Mutations in a minibinder against a DUF3293 domain-containing protein

The target was a DUF3293 domain-containing protein from Acetobacteraceae.

Target sequence: MTSPLVAAYRRSTYEAAGAAARIGRRSAAVDALLARLGVWEGGFVTAWNPYSRPMPRGWNDRMLARLRETARRLPLVEGKGGAKGWQERHLLVGGDPRRIAVLAHRFRQVAIVAVRRGQAARLVMLRPQCPSGNRSSDLNRL

Starting binder: MDLFELIKKFLKALLNDDEEKFEEAKKAFKKYDEDDVMDAAFEFSDEKGPNAGYFVYGVYDANKDDIDFEEQKKKFKKAQN

Predicted starting complex, target first:
């Protein structure tokens, strides 16, 4: 069963330093990039648009800066992910995809794209997050 | 007072037009760093909806930029829509 969200991820391209990954495909360029970073595996992760909800650019960039600082001890490269008509800034972070998934969950992301040298990129869905509520009525019930 | 409860106190002060409690909360808020605020904002959004976290950062910015009560009320009304 494929949700619209999973389908959107599968249509997307994830890029860092000229290397591109697509879910279900191997990429020699991504393998080479991971090797240059000194890692066997990693993941594409963002902090943009938590809960899969569009947020203002200033918020998104502020959250990505926080993600970058939190991941500062891991190898990382600036990147992006998206498809025709939309893009999100990403980081390619080297290391254990399980650690990267925990990091992504802290920033309320719903998935990461895990990569490993010699293997197809794979979608890793994170624990379901709370759907958005009505922002006006939620604030008024304080 | 933990940060989550402080955020609730700050928001209630705005909702109830209570400037004295707003200033108390604003002063107390100064002892928290941005990582604490980020975590609280996401916890608050988990409970109250995604836009709540955006507004929590408005509280942090108001504290950092010393934004007065009337200006913050205007921002709060805007966030409700």
């Amino acid at each position: 069963m494929t949700s619209p969200l999973v389908a959107a991820y599968r249509r997307s391209t994830y890029e860092a330093a000229g290397a591109a990954a697509r879910i279900g495909r191997r990429s020699a360029a991504v393998d080479a990039l991971l090797a240059r970073l000194g890692v066997w595996e990693g993941g594409f992760v963002t902090a943009w648009n938590p809960y899969s909800r569009p947020m203002p650019r200033g918020w998104n960039d502020r959250m990505l800066a926080r993600l970058r600082e939190t991941a500062r001890r891991l190898p990382l490269v600036e990147g992006k992910g998206g498809a025709k008509g939309w893009q999100e800034r990403h980081l390619l972070v080297g290391g254990d995809p399980r650690r990267i998934a925990v990091l992504a969950h802290r920033f309320r992301q719903v998935a990461i794209v895990a990569v490993r040298r010699g293997q197809a990129a794979r979608l890793v869905m994170l624990r379901p997050q709370c759907p958005s509520g009505n922002r006006s009525s939620d604030l008024n019930r304080l | 007072m933990d940060l989550f409860e402080l955020i609730k106190k700050f928001l209630k002060a705005l909702l109830n037009d209570d400037e004295e409690k707003f200033e108390e909360a604003k002063k107390a808020f100064k002892k928290y760093d941005e990582d604490d605020v980020m975590d609280a904002a996401f916890e608050f959004s988990d409970e109250k909806g995604p836009n709540a976290g955006y507004f929590v950062y408005g509280v942090y910015d108001a504290n950092k930029d010393d934004i007065d009560f009337e200006e913050q009320k205007k921002k709060f009304k805007k966030a409700q829509n």

All structures and changes in binding described here were computed predictions, and none was measured experimentally.

Mutant 1. Q80R changed a residue in the binder's fifth helix that lay against target L139 and hydrogen-bonded to target N140. Predicted affinity stayed about level, and the starting binder remained the working design. The arginine only grazed N140, which suggested that the glutamine's contacts had contributed little.

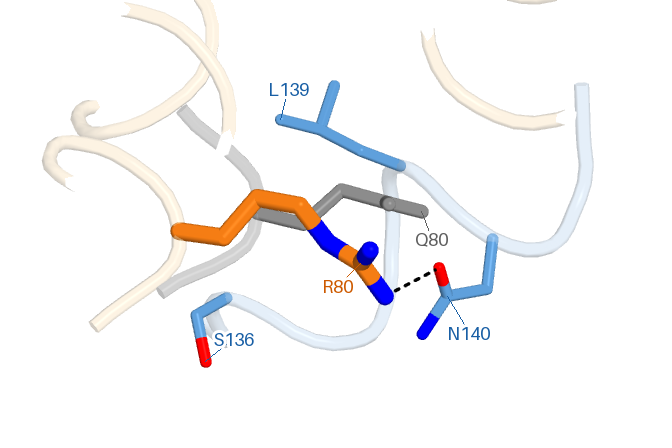
Q80R beside target S136, L139 and N140, with the old side chain gray, the new one orange and target residues blue. Throughout, dashed lines are the polar contacts of just the one model drawn; only those that persist from model to model count as bonds in the text.

Mutant 2. K64R+F76L altered a helix 4 lysine near the like-charged target R62 and a helix 5 phenylalanine that brushed target L139. There was no appreciable change in predicted affinity, and neither mutation was kept. Binder R64 rested against target R62 but retained the potentially repulsive charge, while L76 made no lasting target contact.

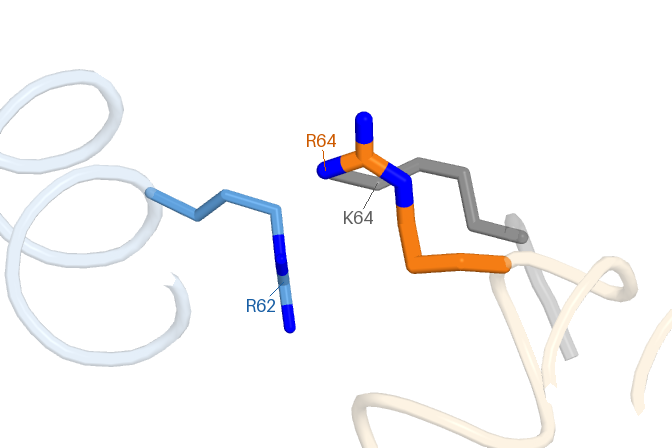
K64R beside target R62.

Mutant 3. D61Y replaced a helix 4 aspartate that formed a salt bridge with target R62. Predicted affinity fell, and the mutation was dropped. The mutant could not be placed reliably on the target. A neutral, bulky ring probably made a poor substitute for a carboxylate next to the arginine.

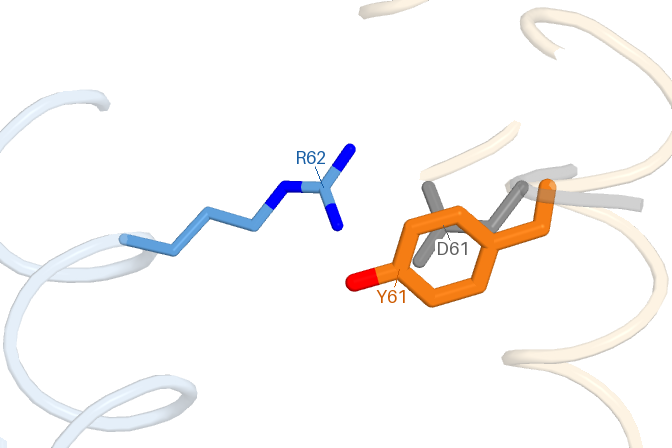
D61Y with target R62.

Mutant 4. D46E lengthened an acidic side chain in helix 3. D46 had formed a salt bridge with target R108 and hydrogen bonds to target Y51, including one through the backbone. The mutant's predicted affinity fell, so D46 stayed. No dependable binding pose emerged. Since the charge was preserved, the site seemed to need the aspartate's shorter reach as well.

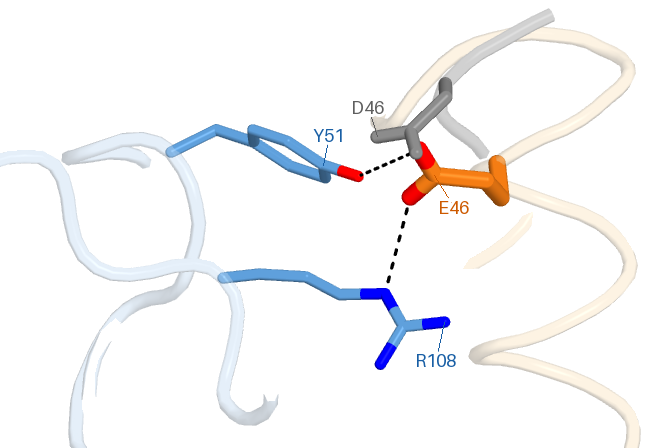
D46E with target Y51 and R108.

Mutant 5. L11M+E34I changed a helix 1 leucine that contacted target L142 and a helix 3 glutamate that paired with target R62 and lay against target R66. Together they lowered predicted affinity and were discarded. The complex became uncertain. Removing an acid from beside the arginines was a plausible cause, but the more flexible methionine could also have contributed.

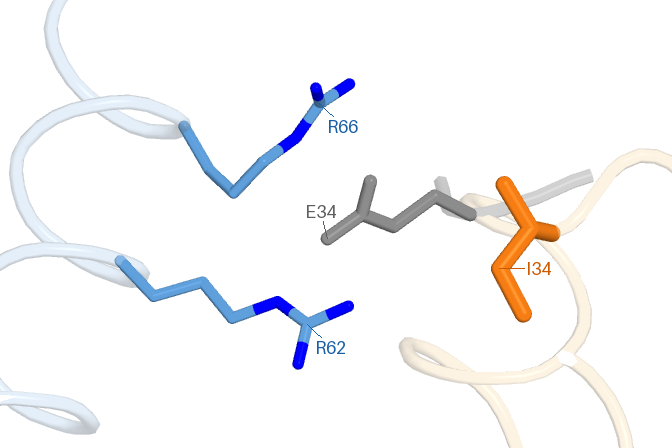
E34I with target R62 and R66.

Mutant 6. Y54F+F76Q removed the hydroxyl from a helix 4 tyrosine lying against target M55, P56 and W59, and put a polar amide where F76 had grazed target L139. Predicted affinity fell, and the working design stood. With no reliable pose, the cause was unresolved. Leucine had been tolerated at 76 in mutant 2, so either glutamine's polarity or the missing hydroxyl might have mattered.

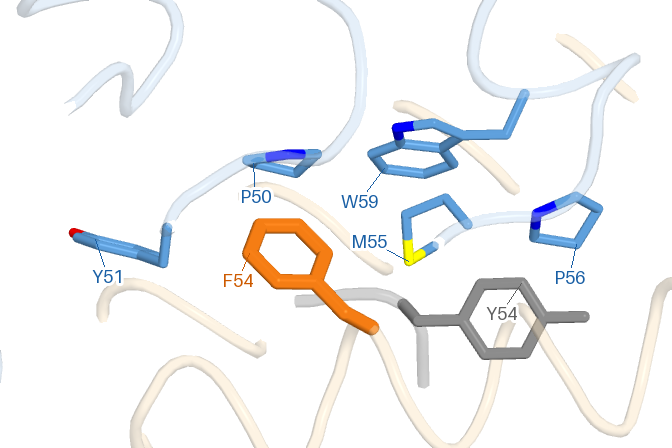
Y54F among target P50, Y51, M55, P56 and W59.

Mutant 7. Y57T+Y60F+K64R ran along one face of helix 4. Y57 had nestled against target W59, R62 and M63, while Y60 and K64 lay near R62. Predicted affinity fell sharply, and the set was rejected. The binder had no convincing placement. Losing the large Y57 ring was the likeliest cause, since Y60F was conservative and K64R had been tolerated in mutant 2, but it was not tested alone.

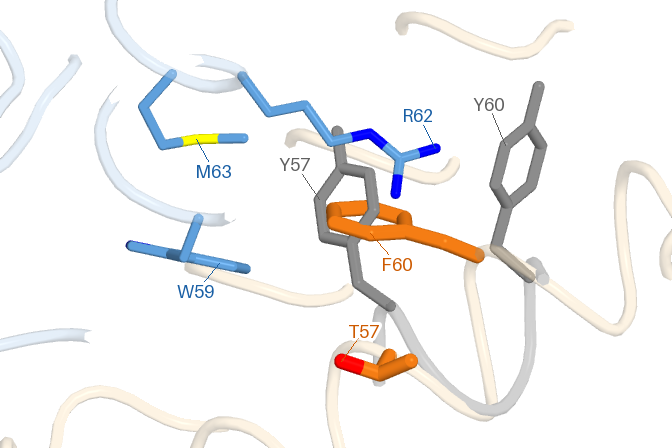
Y57T and Y60F with target W59, R62 and M63.

Mutant 8. G53Q added a side chain in helix 4, where glycine had made only slight contact with target W59. A large fall in predicted affinity followed, and the mutation was not kept. The pose was unreliable. A long polar side chain may have been ill suited to the greasy surface around the tryptophan.

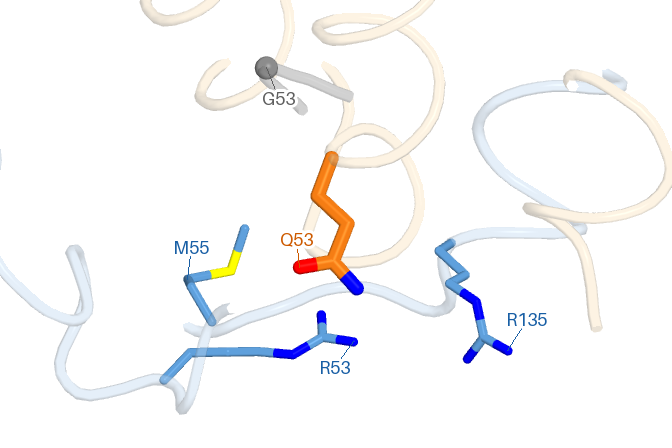
G53Q with target R53, M55 and R135.

Mutant 9. K48F replaced a helix 3 lysine that had just reached target D138. Predicted affinity rose, and this mutant became the working design. F48 settled against target D138, L139, R141 and L142. Binder E47 also gained a backbone hydrogen bond to target R141, and binder P50 met target P131. The ring probably helped by covering the leucines at the target's C-terminal end, which lysine had not done.

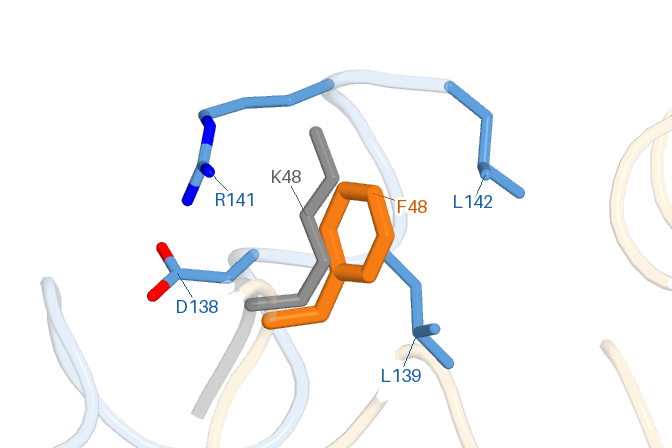
K48F with target D138, L139, R141 and L142.

Mutant 10. N51Q extended a helix 4 asparagine that lightly touched target S136. This brought a fall in predicted affinity, so N51 was retained. The glutamine skimmed target S137 instead, a small difference that did not explain the result.

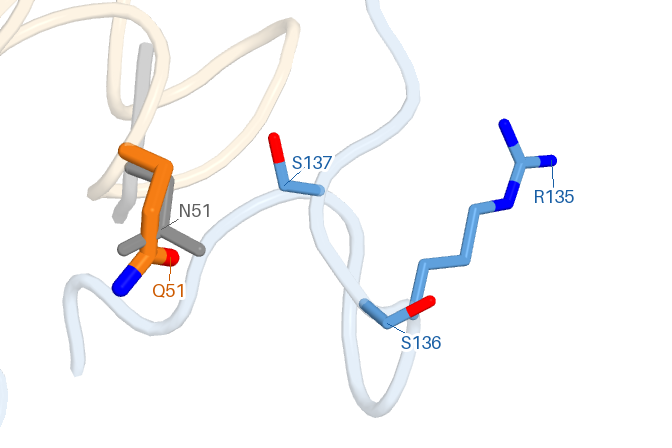
N51Q with target R135, S136 and S137.

Mutant 11. F42L+G53I shrank one side chain and enlarged another. F42, in helix 3, had contacted target P50, W59, M63, F107 and R108, with a backbone hydrogen bond to target Y51; G53 had grazed target W59. Predicted affinity rose, and both mutations entered the working design. L42 kept the hydrogen bond and the contacts with P50, W59 and R108, while I53 reached target Y51, R53, M55 and W59. Binder M38 gained contact with W59, and binder E34 lost its hold on target R66. Nonpolar isoleucine may have suited this surface where glutamine had not, or the smaller L42 may have made room for it. Neither mutation could be credited alone.

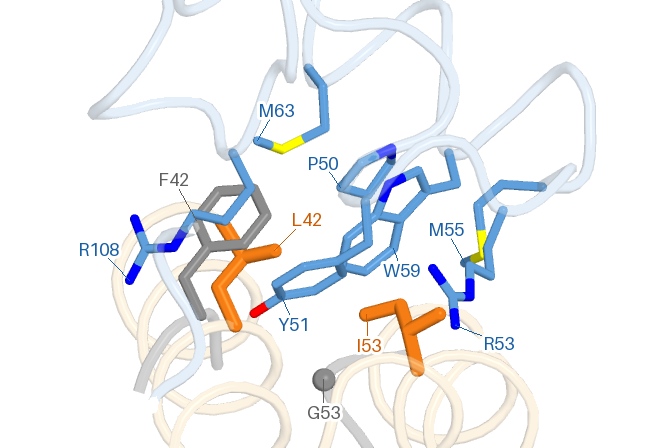
F42L and G53I among target P50, Y51, R53, M55, W59, M63 and R108.

Mutant 12. L42D introduced an acid where leucine had sat against target P50, W59 and R108. Predicted affinity fell steeply, and L42 stayed. No trustworthy complex was obtained. Despite the nearby arginine, burying a charge against proline and tryptophan was probably costly at a site that had accepted both phenylalanine and leucine.

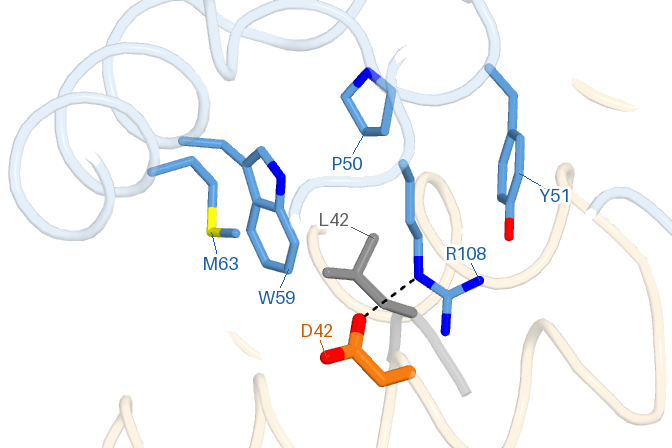
L42D among target P50, Y51, W59, M63 and R108.

Mutant 13. F10Y+N51Q combined a helix 1 position lacking stable target contacts with N51, which now hydrogen-bonded to target R53 and touched target S136. Predicted affinity was essentially unchanged, and the pair was not adopted. Y10 stayed clear of the target, and Q51 preserved the bond to R53. Binder Y54 gained a hydrogen bond to the target P54 backbone, while L42 lost contact with target W59. The contrast with mutant 10 might have reflected either amide now being able to reach R53, though F10Y was also present.

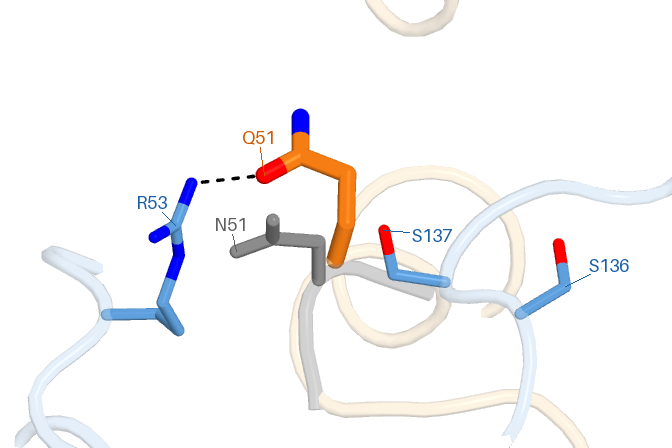
N51Q with target R53, S136 and S137.

Mutant 14. D46F+Y60G replaced the aspartate bonded to target Y51 and R108 and removed a helix 4 ring resting on target W59. The pair caused a large fall in predicted affinity and was discarded. F46 contacted target Y51, R53 and P131 without the polar bonds, and G60 made no stable contact. The binder shifted, losing the backbone hydrogen bond from L42 to target Y51. This fitted the need for aspartate suggested by mutant 4, although glycine could also have weakened the helix and uncovered W59.

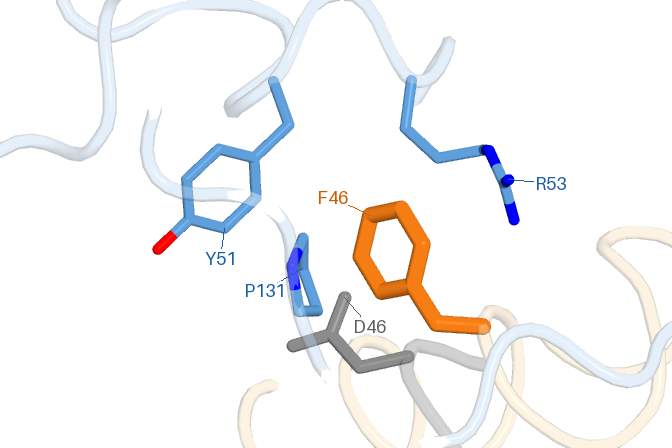
D46F with target Y51, R53 and P131.

Mutant 15. A52V+A62V+D65N changed two helix 4 alanines and an aspartate in the following loop, none in sustained contact with the target. Predicted affinity rose substantially, and all three joined the working design. The new residues made no stable target contacts either, and binder K8 lost contact with target L142, so the interface did not explain the gain. The valines might have improved the binder's internal packing, but no mutation was isolated.

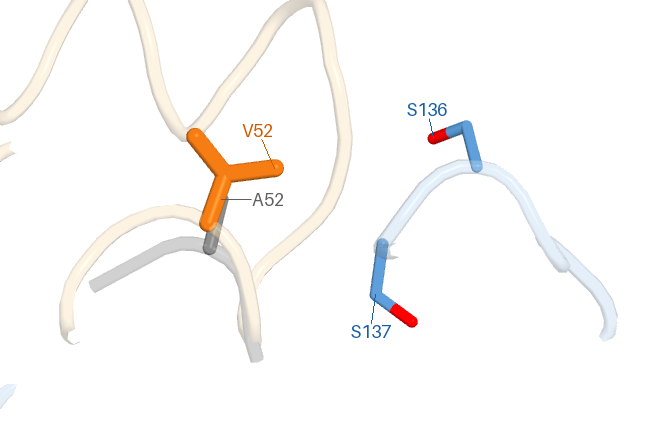
A52V with target S136 and S137.

Mutant 16. F44I+P50R+Y54L altered helices 3 and 4. F44 had touched target L142, binder P50 had lain against target Y51, R53 and C130, and Y54 against target R53 and P54. Predicted affinity fell markedly, and the working design was retained. The mutant's placement was uncertain. It had lost two aromatic rings and exchanged a rigid proline for a positive charge beside target R53, any of which could have been responsible.

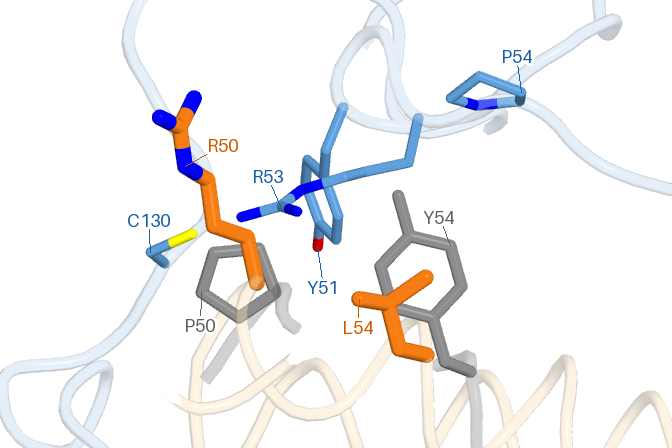
P50R and Y54L with target Y51, R53, P54 and C130.

The best design was mutant 15, carrying F42L+K48F+A52V+G53I+A62V+D65N. It had a confidently modelled interface and far higher predicted affinity than the starting binder.

Final binder: MDLFELIKKFLKALLNDDEEKFEEAKKAFKKYDEDDVMDAALEFSDEFGPNVIYFVYGVYDVNKNDIDFEEQKKKFKKAQN

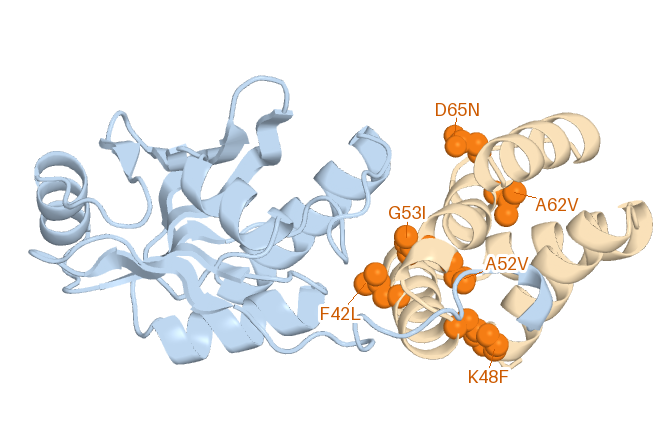
The final complex, with the target pale blue, the binder pale orange and the side chains that differ from the start as orange spheres.

The predictions favored nonpolar coverage of target W59 and its neighbors P50, Y51, M55 and M63, supplied by binder M38, L42, I53, Y57 and Y60. Leucine at 42 together with isoleucine at 53 did well, and the tyrosines at 54, 57 and 60 appeared worth keeping, though each was changed only in combination. A second nonpolar patch, target L139 and L142, favored phenylalanine at binder position 48, supported by L11, L15, F44, F55 and F76.

Around these patches, the predictions favored acids facing the target's arginines: binder E34, D35 and D39 near R62 and R66, and specifically aspartate at 46 for R108 and Y51. D61 also seemed worth preserving, although its salt bridge was absent from the final model. Away from the interface, A52V+A62V+D65N was favored as a set. The changes to avoid, by these predictions, were a charge at 42, glutamine in place of G53, a longer acid or a ring at 46, removal of the acids near R62, and shrinking the aromatic side chains along helix 4.